Student: The target is a glyoxalase from an Acidimicrobiaceae bacterium: MNSSQLRALIVDDPIEAWNAAGFAGEDVVTIGSTTIVTTAASENRGDGHRHGIVGASIDGVGELDGLQLGTWRAAAAEVDTIEHPNGVVAIDHVVVMTPDCDRTTEAFEAQGIEARRVRKIELADGDRRQTFFWLGDVICELVGPDTADGDGAAQWWGLALTVRDLEATTAMLGDFVTPIKPAVQSGRSVCTLRRDVGLGVPILFISEHVTSDERTTP

The starting design is a 68-residue minibinder: MSDSSFFGVVFVSAKDDDGNKVSFDIIISGPIEKFTITVNGNEYYVKYEAEYDEDTDIVKLKIELKKL

Predicted complex (target, then binder):
């Protein structure tokens, strides 16, 4: 069918900041089928407006509601066996924000990327909506107000990254992560990478889905 | 497994104790969490409560914000 695989994320933090957060790599950070491409933005452009993810490459997709896209690809389809010191093994999902969930969803669907699930978040100041898509083996979580509140472009936001051993991850990163907490989904736990590590990309570390062989709690 | 998606990021606009609007993001990771954030140089206490209803696939989220 279609193969709208997320291939690259272009980020404006230097490789040294990624290495400080426990990612291996000399020029790029490879996670599963996706390559994180660092730019030469040594000072993060100062004002932080676009600090973080500044672009992406998705196979066969040239436009998505103003979301920054490009055509970057890693040279050759190298088998990436590099293990990250922080224990990251996969991108669970990438987060996109939008002021208009309907408009952005229509743009994804126009590219043949179907919404797989829509979840409502009720909140006193107005409901929010989560819409989920597959970008190959990566979930894309589109987040925004349930009723459009602007006409700006969709924007990349951050990452949830799967780790095999969250306790080892927190031991490696120390004070750069929040304490481990249970996730809303039973059987998984999370912690968040703190900004003082030097990365502008919001990053959540999440344990692998635990089936039933690890615990007897319901 | 059908609910395997991490319950993710919510972008919030709330009023602090002085009535000022404060916008921030939070990562919903558990049913009740308390933490501090810094927004525009001010520290805030945040508490959220999240309830997920599997039958409706709706999350009910309540947030308290207090300037420190």
């Amino acid at each position: 069918m279609n193969s709208s695989q997320l291939r690259a994320l272009i980020v404006d933090d230097p490789i040294e900041a990624w290495n400080a957060a426990g990612f291996a790599g000399e020029d790029v950070v490879t996670i599963g089928s996706t390559t994180i491409v660092t730019t030469a933005a040594s000072e993060n452009r100062g004002d932080g407006h676009r600090h973080g993810i500044v672009g992406a490459s998705i196979d066969g997709v040239g436009e998505l509601d103003g979301l920054q896209l490009g055509t970057w690809r890693a040279a050759a389809a190298e088998v990436d066996t590099i293990e990250h010191p922080n224990g990251v093994v996969a991108i669970d999902h990438v987060v996109v924000m939008t002021p208009d969930c309907d408009r952005t969803t229509e743009a994804f669907e126009a590219q043949g990327i179907e919404a797989r699930r829509v979840r409502k978040i009720e909140l006193a100041d107005g409901d929010r909506r989560q819409t989920f898509f597959w970008l190959g083996d990566v979930i894309c979580e589109l987040v925004g107000p349930d009723t459009a509140d602007g006409d700006g472009a969709a924007q990349w936001w951050g990452l949830a990254l799967t780790v095999r051993d969250l306790e080892a991850t927190t031991a490696m990163l120390g004070d750069f992560v929040t304490p481990i907490k249970p996730a809303v989904q039973s059987g998984r736990s999370v912690c968040t990478l703190r900004r003082d590590v030097g990365l502008g990309v919001p990053i959540l570390f999440i344990s692998e889905h635990v089936t039933s062989d690890e615990r007897t709690t319901p | 497994m059908s609910d395997s998606s991490f319950f993710g990021v919510v972008f919030v606009s709330a009023k602090d104790d002085d009535g000022n609007k404060v916008s921030f993001d939070i990562i919903i990771s558990g049913p009740i969490e308390k933490f501090t954030i810094t927004v525009n140089g001010n520290e805030y206490y945040v508490k959220y409560e999240a309830e997920y209803d599997e039958d409706t696939d709706i999350v009910k989220l309540k947030i308290e914000l207090k300037k420190l």

How does it sit?

Tutor: All structures and binding effects here are computed predictions, with no laboratory measurement behind them. The binder's fifth strand pairs backbone to backbone with target Lys120 and Glu122, while its first two strands rest against target Met97, Trp157 and Leu204. Binder Asp57 forms salt bridges with target Arg117 and Arg119.

Student: Round one makes V10S, S13K, S29I and K60H. First-strand Val10 and Ser13 graze the target, loop Ser29 bonds to the backbone of target Ala183 and Val184, and fifth-strand Lys60 meets target Glu122. What happens?

Tutor: The set is expected to hurt. Binder Lys13 gains a salt bridge to target Asp149, but Ile29 lacks the bond to target Ala183, and binder Phe11 leaves target Val143 and Trp157. Those losses may outweigh the gains.

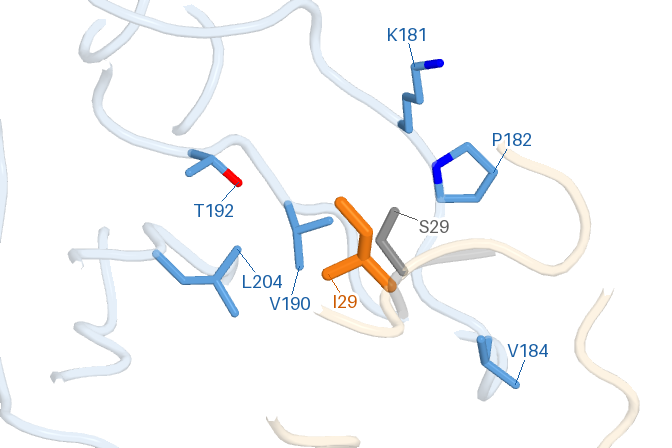
S29I near target Val184, Val190 and Leu204, with the old side chain gray, the new one orange and target residues blue. Each close-up shows one of several predicted models, with close polar atoms joined by dashes; the text goes by what most predictions agree on, which may be fewer bonds.

Student: What about S4D, where loop Ser4 brushes target Gln185?

Tutor: The prediction is essentially unchanged, so the starting design stays. Asp4 adds a salt bridge to target Arg188 and a backbone hydrogen bond to target Gln185, perhaps only repaying the cost of taking its charge from water.

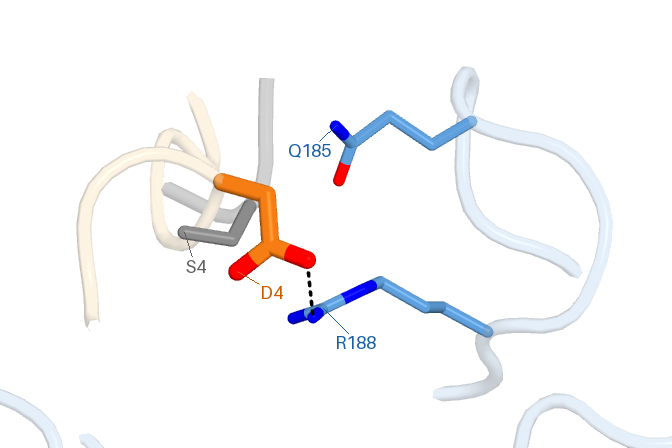
S4D beside target Gln185 and Arg188.

Student: Round three combines M1G, S2N, D3S and V9P. In the opening loop, Met1 and Ser2 lack steady partners and Asp3 pairs with target Arg117. First-strand Val9 touches target Trp157.

Tutor: This is favored by the calculation and becomes the working design. Pro9 covers target Met97 and Trp157, and Ser3 hydrogen-bonds to target Arg117, Arg119 and Gln185. The binder shifts, its Phe6 and Phe7 gaining packing as its Phe11 loses some. A better seated loop may be the reason, though no substitution is isolated.

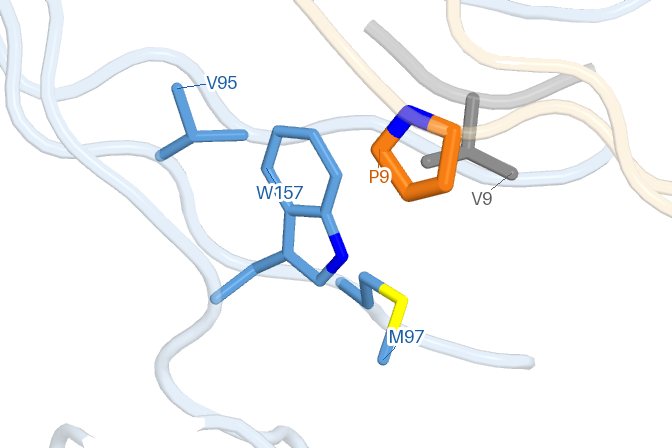
V9P near target Val95, Met97 and Trp157, with the old binder laid onto the new pose.

Student: Next come S4D, F7L, G8L and S29E. Ser4 now touches target His93 and Phe132, and loop Phe7 fills a hydrophobic target pocket including Trp157, Leu159 and Pro202. First-strand Gly8 skims target Trp157, and Ser29 bonds to target Lys181.

Tutor: The calculation disfavors them. Asp4 and Glu29 form salt bridges and Leu8 reaches target Ile121, but binder Phe6 loses that same partner and Leu7 gives up part of the pocket. Disturbed loop packing is a plausible cause.

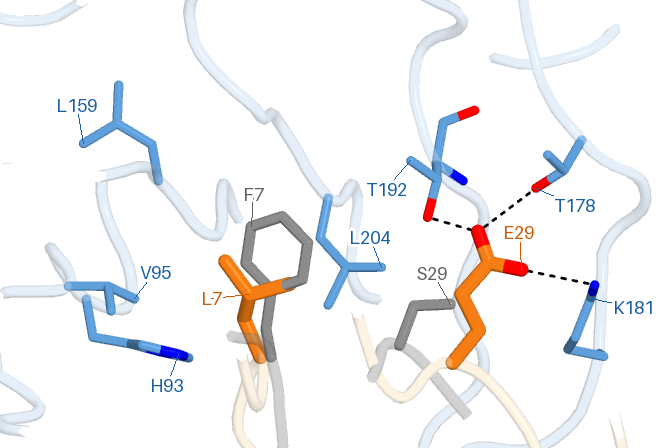
F7L and S29E with target His93, Val95, Lys181 and Thr192.

Student: And P9L alone, replacing the proline against target Met97 and Trp157?

Tutor: That is expected to hurt. Leu9 contacts target Val95 and Trp157, but the pose moves and binder Phe6 and Phe7 lose contacts. Proline's rigid ring probably helps position the preceding loop.

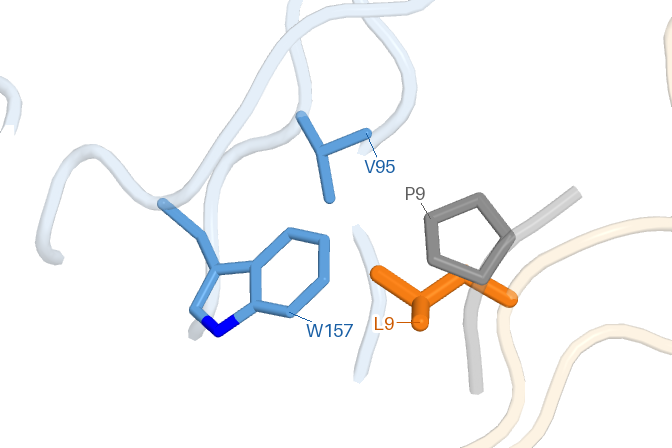
P9L beside target Val95 and Trp157, with the old binder overlaid on the new pose.

Student: Round six makes S5E, G8V, I27F and E33M. Loop Ser5 lies loosely by target Asp92 and Glu141. Gly8 grazes target Trp157, second-strand Ile27 presses against it, and third-strand Glu33 pairs with target Lys181.

Tutor: This is strongly disfavored. Val8 finds new packing and Phe27 keeps its partner, but Met33 cannot form the salt bridge and Glu5 has no stable contact. The nearby target acids may repel that glutamate.

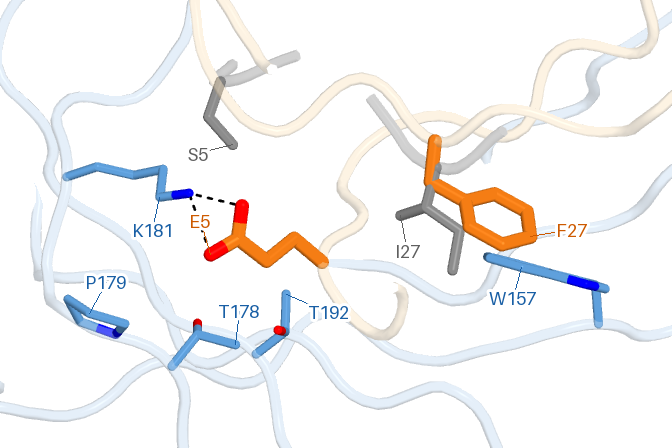
S5E and I27F with target Trp157 and Lys181, the old binder laid onto the new pose.

Student: What does F7L do by itself, in the pocket by target Trp157?

Tutor: It is expected to hurt. Leu7 picks up target His93 and Val95 but loses target Trp157, Leu159, Pro202 and Ile203. The pocket seems to need the reach of a flat aromatic ring.

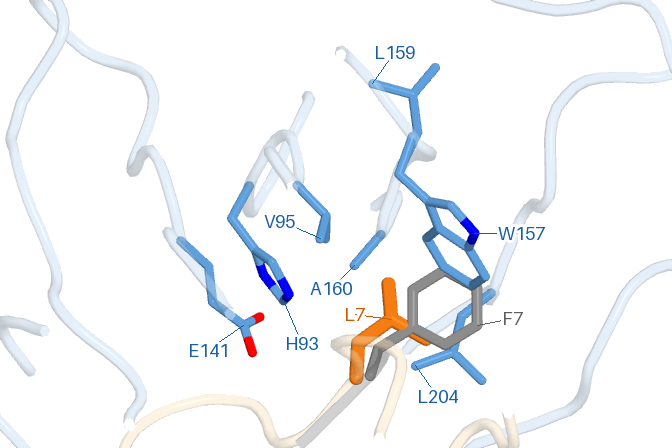
F7L among target His93, Val95, Trp157 and Leu204.

Student: Round eight brings S5P, I27Q, A50E and L61V. Ser5 brushes target His93, Ile27 meets target Trp157, fourth-strand Ala50 skims target Val184, and fifth-strand Leu61 covers target Ile121 and Leu123.

Tutor: The calculation disfavors this heavily. Pro5 contacts target His93 and Ile206, and Gln27 and Glu50 keep the same neighbors, but the shorter Val61 misses target Ile121. Binder Phe6 and Tyr52 also lose contacts, so thinner packing could be responsible.

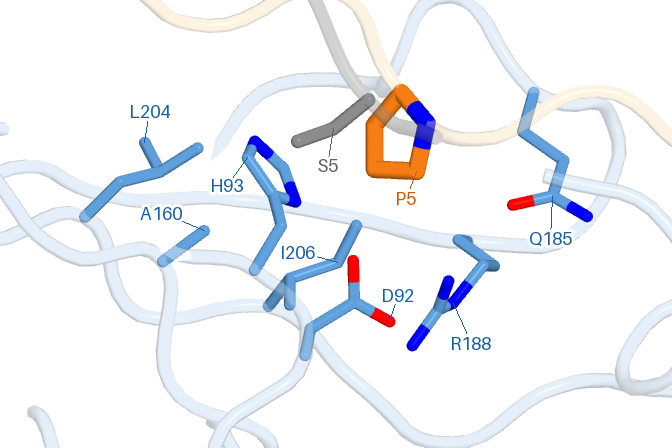
S5P near target Asp92, His93 and Ile206.

Student: How about F7K, Y52Q, K60R and L61M? Phe7 occupies its pocket, fourth-strand Tyr52 touches target Arg117, Arg119 and Gln185, and Lys60 and Leu61 lie along target Glu122.

Tutor: They are expected to hurt badly. No reliable pose emerges, so the new contacts are unknown. Putting charged lysine in a hydrophobic pocket is one suspect.

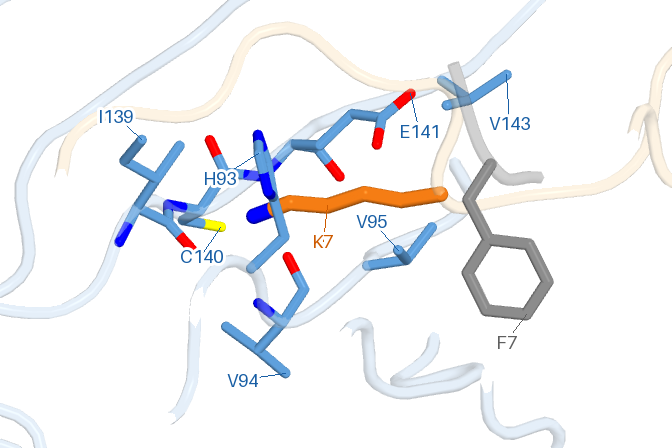
F7K laid onto the earlier design's pose, near target His93, Val95 and Glu141.

Student: Round ten is V10L. Val10 currently leans on target Arg128.

Tutor: It is expected to help, and it joins the working design. Leu10 keeps that partner, while binder Ser13 gains packing with target Asp125. The longer side chain may settle the strand better, although the contacts explain little.

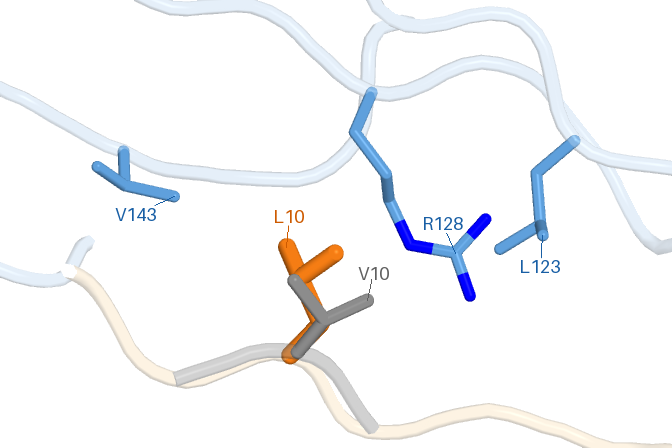
V10L with target Leu123, Arg128 and Val143.

Student: And S5Q, where serine only lightly touches target residues such as His93 and Gln185?

Tutor: The calculation is indifferent, so serine stays. Gln5 reaches target Ala183 and Ile206 and bonds to the backbone of target Gln185. Immobilizing a flexible side chain may cancel the gain.

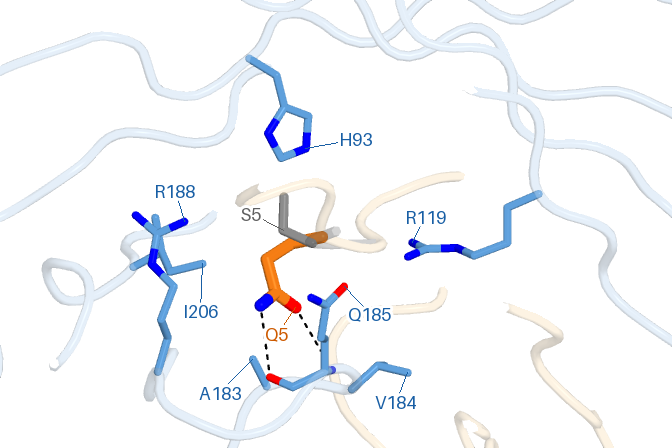
S5Q near target Ala183, Gln185 and Ile206.

Student: Round twelve makes S4Y, F6L, S13T and P31A. Ser4 bonds to target Gln185, loop Phe6 touches target Ile121 and Gln130, Ser13 meets target Asp125, and loop Pro31 rests on target Val184.

Tutor: The group is favored and enters the working design. Tyr4 lies against target Arg117, Phe132 and Ile139 and hydrogen-bonds to target Trp134. Leu6 adds target Val184, and Thr13 keeps a backbone bond. Ala31, with the amide hydrogen that proline lacks, bonds to the backbone of target Pro182. Any of these could contribute.

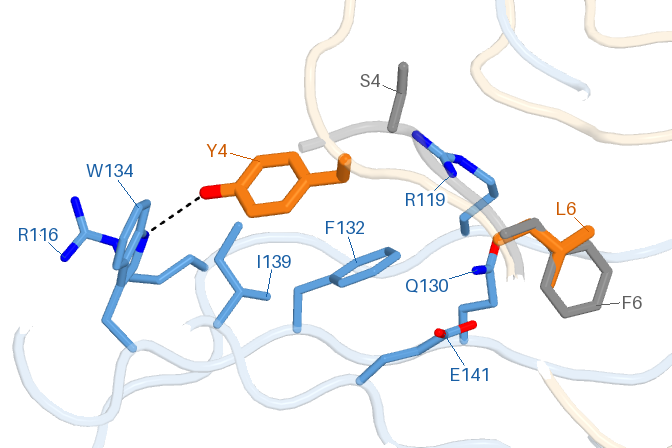
S4Y and F6L with target Gln130, Phe132, Trp134 and Ile139.

Student: What of S29D? Ser29 now just grazes target Val190, Thr192 and Leu204.

Tutor: Little change is expected, and it is not kept. Asp29 bonds to target Thr192 and pairs with target Lys181, but binder Glu33 loses packing on that lysine, suggesting an even trade.

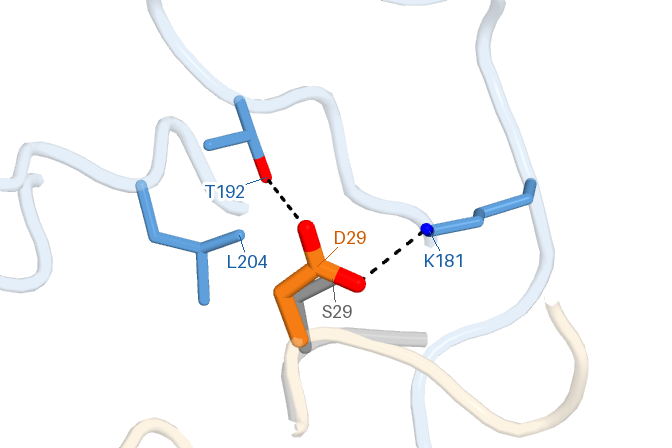
S29D beside target Lys181, Thr192 and Leu204.

Student: Round fourteen has G1M, F7N, E33Q and Y52W. Gly1 is free, Phe7 sits in its pocket, Glu33 pairs with target Lys181, and Tyr52 covers target Arg119, Val184 and Gln185.

Tutor: These are expected to hurt greatly. Asn7 retains only target Leu204, Gln33 trades the salt bridge for a hydrogen bond, and Trp52 holds only target Arg119. Vacating the pocket probably matters, as F7L alone suggests.

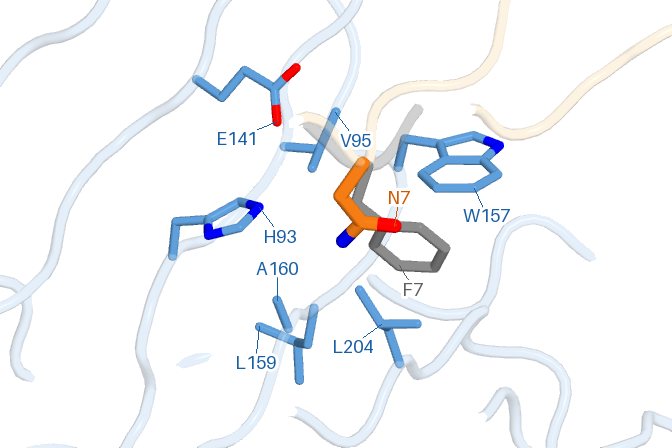
F7N among target Val95, Trp157, Leu159 and Leu204.

Student: How does S5Q fare now that Ser5 hydrogen-bonds to target Asp92 and His93?

Tutor: It is neither favored nor disfavored, and serine remains. Gln5 bonds instead to the backbone of target Val184 and Gln185, while binder Tyr4, Ala50 and Tyr52 lose contacts. Gains and losses apparently balance.

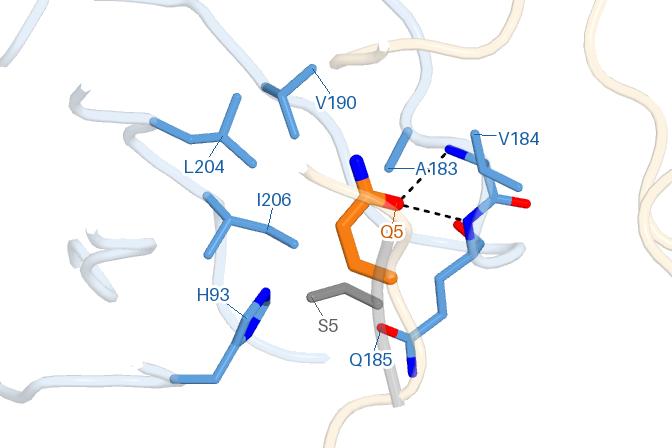
S5Q with target His93, Val184 and Gln185.

Student: Round sixteen makes Y4L, L10Y, V59H and L61W. Tyr4 lies by target Phe132, Leu10 touches target Arg128, and fifth-strand Val59 and Leu61 flank target Ile121.

Tutor: The calculation strongly disfavors this. Tyr10 adds target Val143 and Trp61 keeps its partners, but Leu4 loses target Arg117, Trp134 and Ile139, and His59 loses the backbone bond to target Lys120. Both the loop's grip and the strand pairing may suffer.

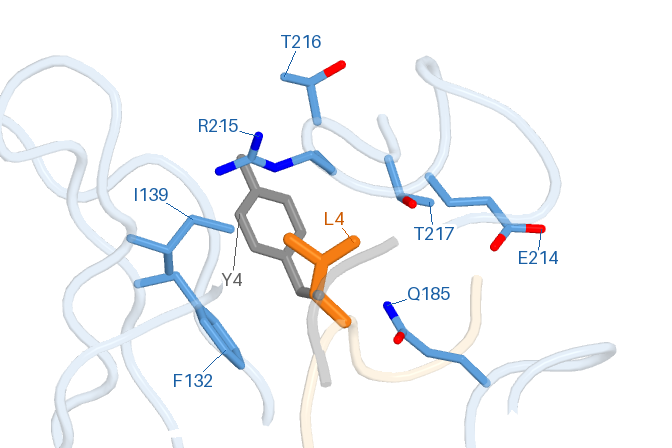
Y4L near target Phe132, Ile139 and Gln185.

Student: Which design comes out best?

Tutor: The one from round twelve, which is strongly favored over the start and has a confidently predicted interface. It carries M1G, S2N, D3S, S4Y, F6L, V9P, V10L, S13T and P31A: GNSYSLFGPLFVTAKDDDGNKVSFDIIISGAIEKFTITVNGNEYYVKYEAEYDEDTDIVKLKIELKKL

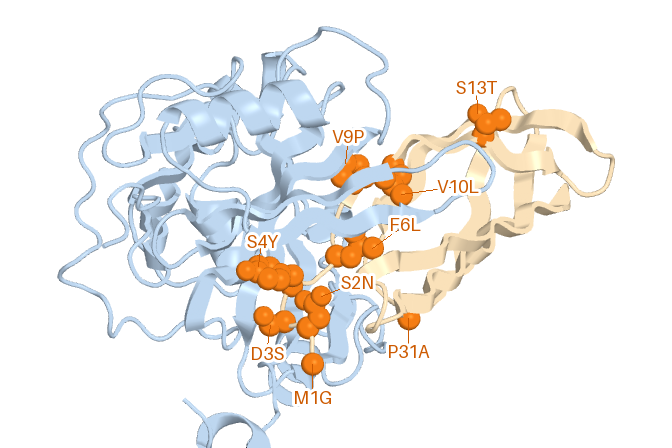
The final complex, with the target pale blue, the binder pale orange and side chains that differ from the start as orange spheres.

Student: So what does this target want from a binder?

Tutor: The predictions favor a well packed loop alongside a paired strand. Single substitutions give the clearest evidence: aromatic Phe7 in the pocket by target Trp157, rigid Pro9 just beyond it, and Leu10 against target Arg128.

Grouped changes suggest, less firmly, Tyr4 by target Phe132, acidic Glu33 by target Lys181, Tyr52 on target Arg119, and aliphatic Val59 and Leu61 along target Ile121. Binder Asp57 keeps its salt bridges but is never varied.

The predictions disfavor replacing binder Phe7 or Pro9 with leucine, and combinations that put a polar residue in the pocket fare much worse than the working design. Extra polar contacts from binder Asp4, Gln5 or Asp29 alone bring no expected gain.